Substitutions in a minibinder against a YlbF family regulator

The target was a YlbF family regulator from unclassified Gemmatimonadota.

Target sequence: MIPQKAEDLGRQIGQTEEYQALKRAQDRLQGAKELATQLRRLQELAEALDRAMERGETPSEADRTAYEQVLSQVQGDPVYQGMVVAQANFDKLMVRVNEHILDGIRKGVASPIITLS

Starting binder sequence: SNNSSSSEMEEILQFALNYAQRQLERAERMLKEAKASGDSDKEKIRELIRDIIKLIELITALRIMLRALQ

The two are predicted to dock like this:
Amino acid sequence: MIPQKAEDLGRQIGQTEEYQALKRAQDRLQGAKELATQLRRLQELAEALDRAMERGETPSEADRTAYEQVLSQVQGDPVYQGMVVAQANFDKLMVRVNEHILDGIRKGVASPIITLS
Amino acid sequence: SNNSSSSEMEEILQFALNYAQRQLERAERMLKEAKASGDSDKEKIRELIRDIIKLIELITALRIMLRALQ
Repeated sequence: MIPQKAEDLGRQIGQTEEYQALKRAQDRLQGAKELATQLRRLQELAEALDRAMERGETPSEADRTAYEQVLSQVQGDPVYQGMVVAQANFDKLMVRVNEHILDGIRKGVASPIITLS
Repeated sequence: SNNSSSSEMEEILQFALNYAQRQLERAERMLKEAKASGDSDKEKIRELIRDIIKLIELITALRIMLRALQ
């Protein structure tokens, strides 16, 4: 029955290396104090640039350089990168899963053939 | 549920996302204005496009991370 088949598929997806890597990346993100510090610093620098512009001033080259350096540190952080990569890999898996479901739908319309594994 | 007991990381990510989105809106307005002012602003236009691309990349990653914590 469709509900049981869907749950069985979900259990299989939950056991994949892609999903388990995603869960580990999520856990690392939740405790990532260094990334949190870098993100706070990035926000402080962005606010300083914004305040200069509100005063009608051109932000200094030093302030722009500092923002770009912290942004580079954030984007190079292993937790940041790990999360982005793990999500991308899981998304690719789910695209493939969806393609197989759609293919099965098309085969069911044309001929309800039961294929045993 | 959607409540105020969110993790410290989730709060930091939400603030960063909100600010990055405002920066993107500002950069997009500046780009529109620079294009209207003519050819003398070509280097400013290239710089704005670079900033916009970097902001989109950051916003995309921040949304990924926020979704993961929700």

All structures and binding effects described here were computed rather than measured.

(1) The mutant with binder leucine 58 changed to aspartate looked, in prediction, like a far worse binder than the starting sequence, which remained the working design. In the binder's second helix, Leu58 had rested against target Leu71, whereas the mutant could not be placed reliably on the target. A carboxylate was probably poorly suited to this nonpolar surface.

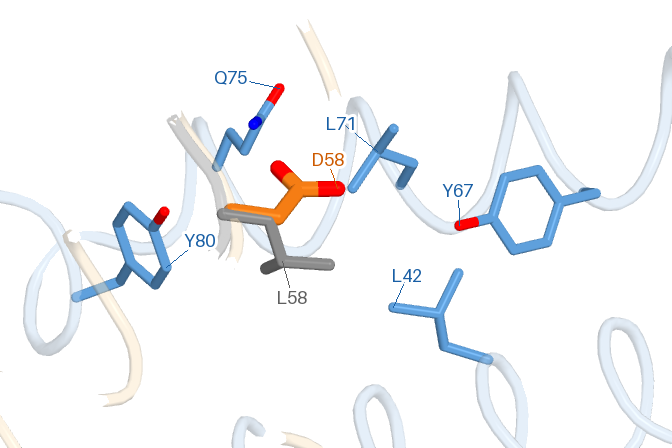
Leucine 58 to aspartate, overlaid on the working design's pose, with the old side chain gray, the new one orange and target residues, including Leu42, Leu71 and Tyr80, blue. Here and below, any dashes link polar atoms that lie close in one sampled model; only those that persist from model to model count as bonds in the text.

(2) With alanine 16 changed to tryptophan, the binder was predicted to bind far less tightly. Ala16, in the first helix, had only grazed target Gln43. The indole reached target Leu39, Leu42, Ala46 and Tyr67, but among other shifts, binder Leu58 lost target Leu71 and binder Tyr19 lost target Glu47. The large ring may have disrupted existing packing, and it was not kept.

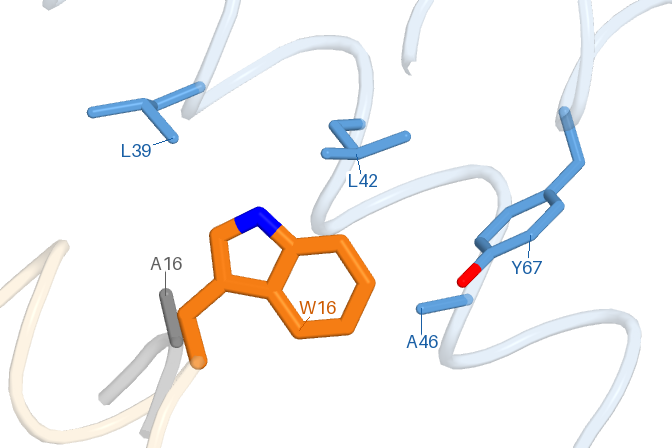
Alanine 16 to tryptophan, with target Leu39, Leu42, Ala46 and Tyr67.

(3) For the mutant combining leucine 13 to isoleucine and glutamate 57 to glutamine, computed affinity fell relative to the working design. Before and after, binder residue 13 brushed target Leu39, and binder residue 57 brushed target Gln75 and Tyr80. These contacts did not explain the loss, and both substitutions were dropped.

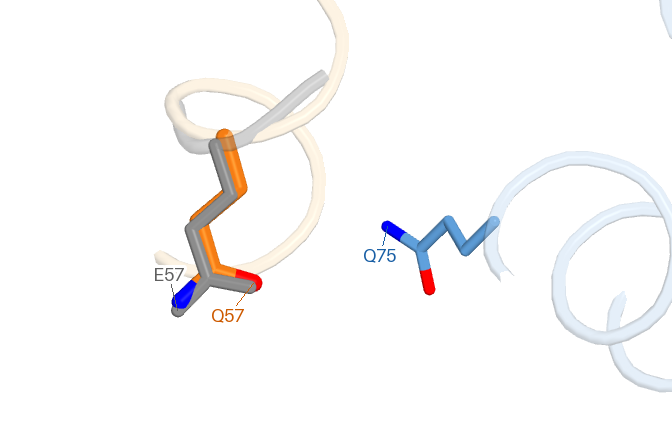
Glutamate 57 to glutamine, with target Gln75.

(4) The alanine 61 to glycine substitution reduced predicted affinity. Ala61, in the second helix, had sat against target Tyr80, while glycine only skimmed target Tyr80 and Val84. Losing the methyl group and making the helix more flexible probably outweighed new packing by binder Leu13 and Ile64. Alanine was retained.

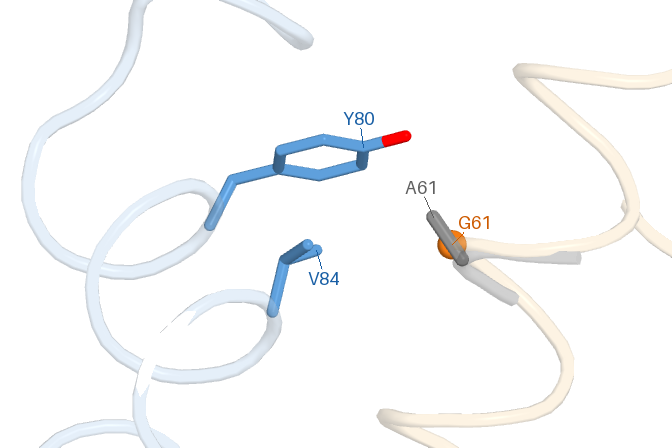
Alanine 61 to glycine, with target Tyr80 and Val84.

(5) For the isoleucine 12 to threonine mutant, modelled binding probably persisted about unchanged. Ile12, in the first helix, had packed against target Ala36, Leu39 and Arg40, of which threonine kept only Leu39. A smaller branched side chain seemed sufficient here, but it offered no gain and was not adopted.

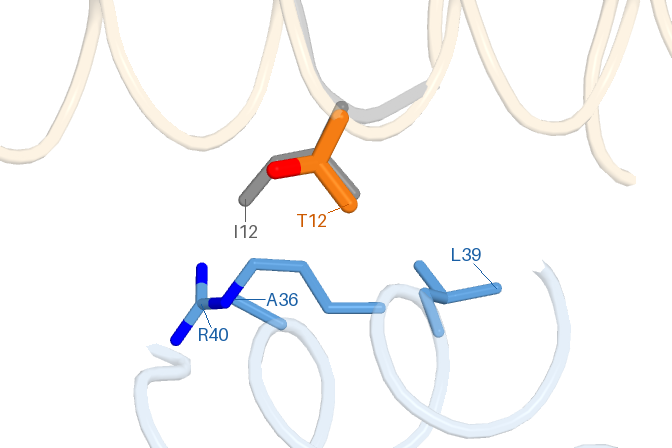
Isoleucine 12 to threonine, with target Ala36, Leu39 and Arg40.

(6) A mutant carrying lysine 54 to tyrosine and glutamate 57 to glutamine was built from the working design and was predicted to be much the weaker binder. In the second helix, Lys54 had lightly touched target Glu68 and Gln75, and Glu57 had done likewise with target Gln75 and Tyr80. No dependable binding arrangement emerged, and the pair was discarded. Removing a positive charge near target Glu68 may have contributed, although neither substitution was tested alone.

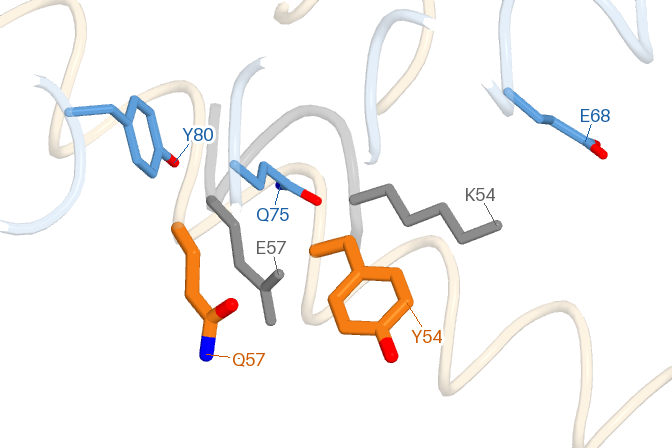
Lysine 54 to tyrosine and glutamate 57 to glutamine, with target Glu68, Gln75 and Tyr80.

(7) The glutamate 8 to tyrosine mutant looked like neither a better nor a worse binder in the predictions. Early in the first helix, a salt bridge to target Arg40 gave way to packing against target Ala36. Binder Tyr19 also left target Asp50, gaining contact with target Gln43 and a hydrogen bond to target Glu47. The gains and losses plausibly balanced, and the working design kept Glu8.

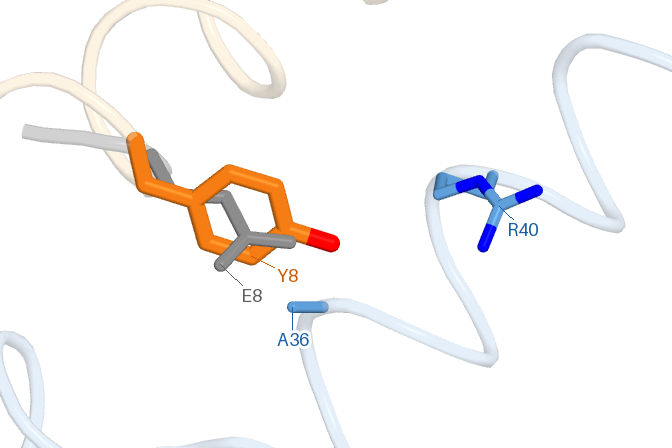
Glutamate 8 to tyrosine, with target Ala36 and Arg40.

(8) With leucine 13 and alanine 61 both changed to methionine, the binder was expected to bind far less tightly. Binder Leu13 had grazed target Leu39 and binder Ala61 had met target Tyr80, but the mutant's position on the target was uncertain. Methionine may have been too long for the space beside Tyr80, though the two effects could not be separated. Neither change was kept.

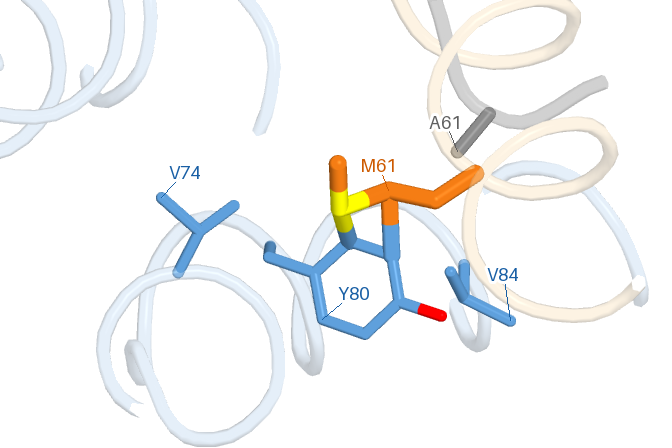
Alanine 61 to methionine, with target Val74, Tyr80 and Val84.

(9) For the mutant combining glutamate 8 to leucine and arginine 67 to leucine, predicted affinity fell. Binder Leu8 made only a glancing contact with target Arg40 in place of the salt bridge, and binder residue 67 had no stable target partner in either form. A new hydrogen bond from binder Gln23 to target Tyr67 apparently did not compensate, and the working design was unchanged.

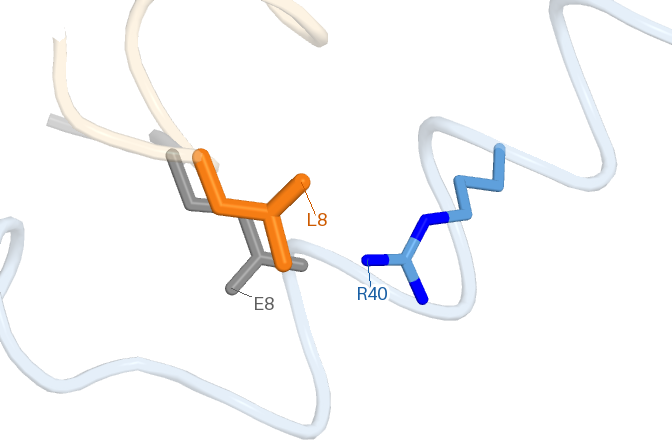
Glutamate 8 to leucine, with target Arg40.

(10) Together, the isoleucine 12 to threonine and leucine 62 to arginine substitutions greatly reduced computed affinity. The mutant gave no trustworthy model of the complex and was set aside. Because Thr12 alone had been tolerated, Arg62 was the likelier cause, since it put a charge where the binder's leucine had lain near target Leu39.

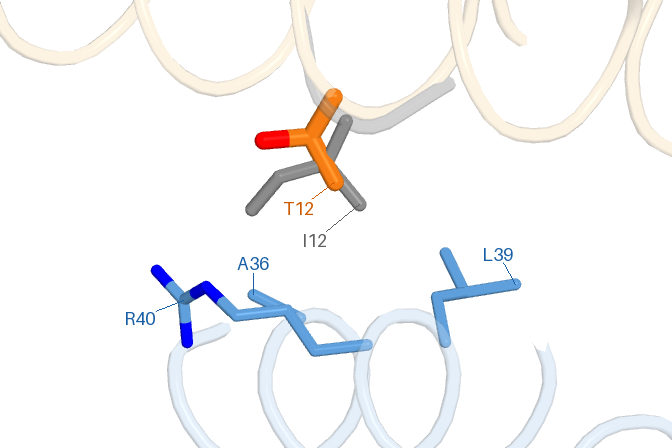
Isoleucine 12 to threonine, overlaid on the working design's pose, with target Ala36, Leu39 and Arg40.

(11) For the mutant with glutamate 8 to leucine alone, modelled binding probably deteriorated. The salt bridge to target Arg40 disappeared, and leucine, unlike tyrosine, found no lasting contact to replace it. This uncompensated loss may also have accounted for mutant 9. Glutamate was again retained.

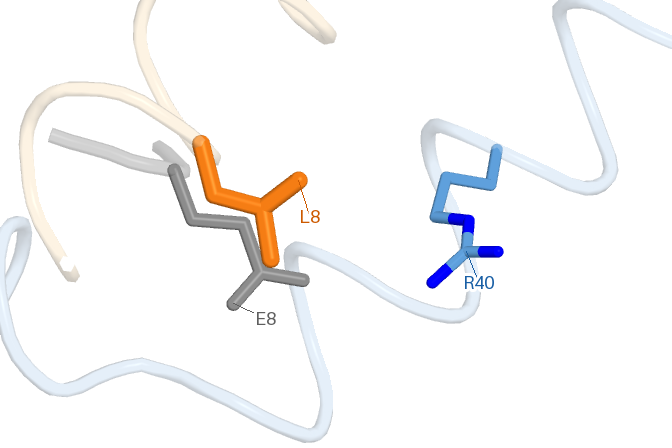
Glutamate 8 to leucine, shown with target Arg40.

(12) The leucine 62 to lysine mutant, built from the working design, was by far the weaker binder in prediction. Leu62, in the second helix, had made only marginal contact with target Leu39, yet the mutant could not be positioned with confidence and was dropped. Together with mutant 10, this suggested a nonpolar environment intolerant of positive charge, perhaps partly within the binder's own core.

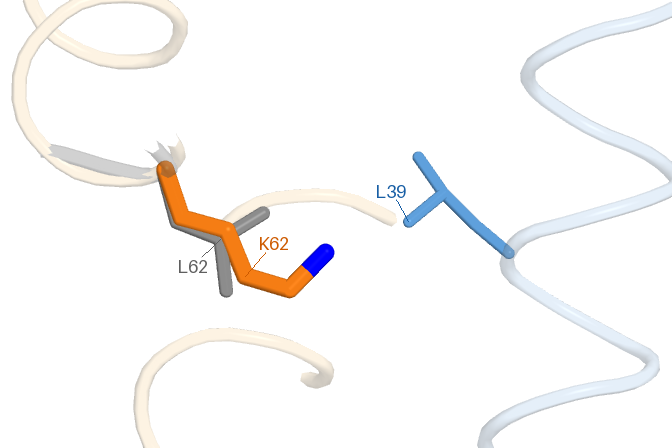
Leucine 62 to lysine, overlaid on the working design's pose, with target Leu39.

(13) The mutant with methionine 9 to leucine and isoleucine 64 to glutamine looked like a far worse binder when modelled. Binder Met9 had lain against target Leu29, Ala32 and Ala36, and binder Ile64 against target Met83 and Gln87. The mutant had no well-defined placement and was not kept. An altered shape at position 9, added polarity at position 64, or both could have been responsible.

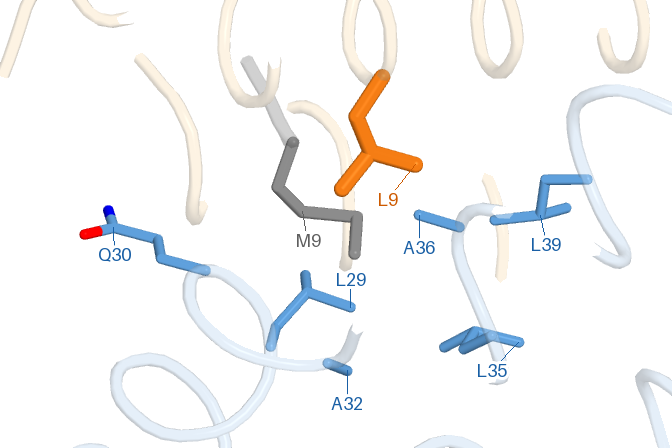
Methionine 9 to leucine, with target residues including Leu29, Ala32 and Ala36.

(14) With alanine 68 changed to leucine and leucine 69 to glutamate, the binder appeared in the calculations to bind far less tightly. At the end of the second helix, Ala68 had contacted target Gln26 and Met83, and Leu69 had contacted target Leu29 and Gln30. No reliable complex was obtained, possibly because of the added bulk, the added charge or both. The pair was discarded.

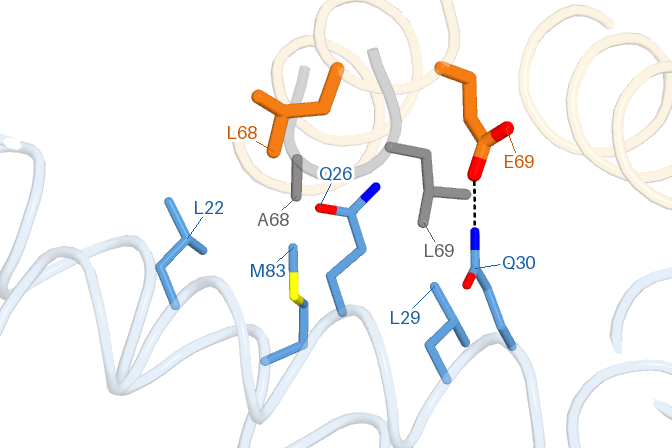
Alanine 68 to leucine and leucine 69 to glutamate, with target Leu22, Gln26, Leu29, Gln30 and Met83.

(15) For the mutant with alanine 68 to leucine alone, predicted affinity fell sharply. Binder residue 68 exchanged its packing against target Gln26 and Met83 for contact with target Leu22 and a backbone hydrogen bond to Gln26. Binder Arg67 also gained a hydrogen bond to target Gln87. The close fit of alanine apparently mattered more, and it was retained. Leu68 could thus have explained mutant 14, leaving the effect of Glu69 unknown.

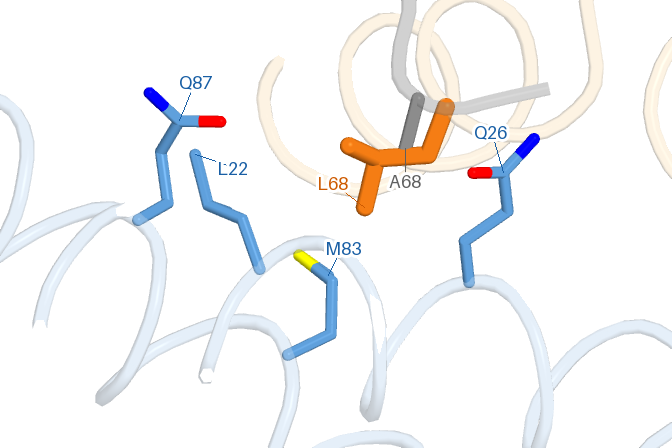
Alanine 68 to leucine, with target Leu22, Gln26, Met83 and Gln87.

(16) The paired arginine 26 to tryptophan and leucine 58 to phenylalanine substitutions enhanced predicted affinity. In the first helix, Trp26 gave up the salt bridge to target Asp50 but stayed against target Met53. Binder Phe58 kept target Leu71 and also reached target Leu39, Leu42 and Tyr80, suggesting that the ring filled a hydrophobic pocket more completely. Binder Tyr19, Gln23 and Lys54 gained packing against target Gln43, Leu49 and Glu68, respectively. Neither substitution could be credited separately, and both entered the working design.

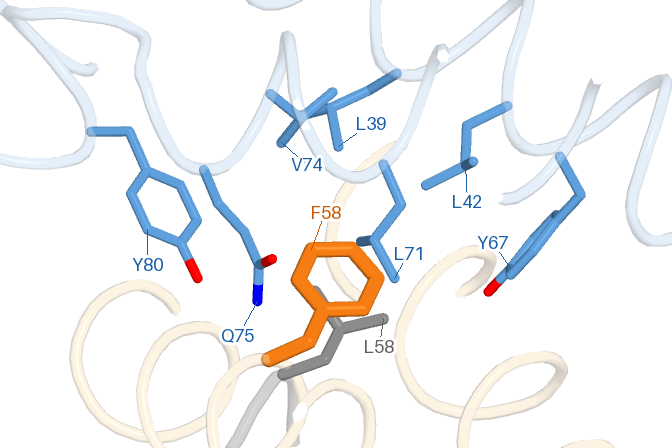
Leucine 58 to phenylalanine, with target residues including Leu39, Leu42, Leu71 and Tyr80.

(17) For the glutamine 23 to isoleucine mutant, modelled binding probably improved over the new working design. Gln23, in the first helix, had touched target Leu49, and isoleucine added target Ala46 and Tyr67. Binder Trp26 also reached target Thr58, while binder Asp51 lost its salt bridge to target Arg64. A branched hydrocarbon likely suited this largely nonpolar patch better than an amide, and it was kept.

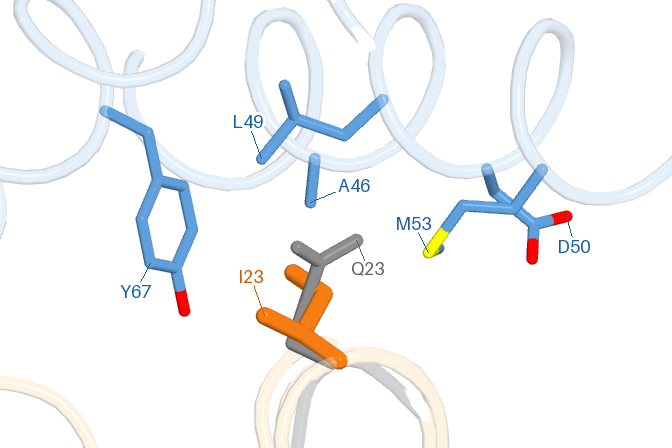
Glutamine 23 to isoleucine, with target residues including Ala46, Leu49 and Tyr67.

The best design was mutant 17, which carried Ile23, Trp26 and Phe58 and was predicted to bind far better than the starting binder.

Final binder sequence: SNNSSSSEMEEILQFALNYAQRILEWAERMLKEAKASGDSDKEKIRELIRDIIKLIEFITALRIMLRALQ

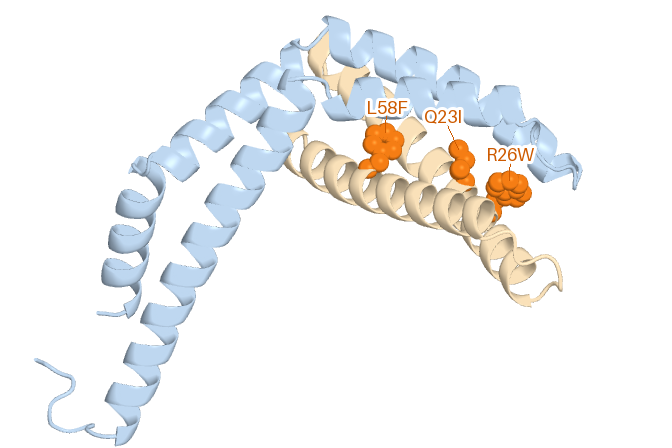
The final complex, with the target pale blue, the binder pale orange and side chains that differ from the start as orange spheres.

Overall, the predictions favored nonpolar side chains matched in size to the target's helical surface. Binder Phe58 lay among target Leu39, Leu42, Leu71 and Tyr80, and binder Ile23 against target Ala46, Leu49 and Tyr67. Binder Trp26, tested only alongside Phe58, covered target Met53, Thr58, Pro59 and Arg64. Binder Met9, Ile12, Phe15, Tyr19, Ile64, Met65 and Leu69 extended the packing, with threonine tolerated at position 12. Salt bridges joined binder Glu8 to target Arg40, binder Arg22 to target Asp50 and Glu54, and binder Lys54 to target Glu68.

The predictions also favored keeping alanine at binder positions 16, 61 and 68. They disfavored bulky residues at 16 and 68 even when these made new contacts, as well as glycine at 61, a negative charge at 58, a positive charge at 62, and removal of the Glu8 salt bridge without a replacement contact.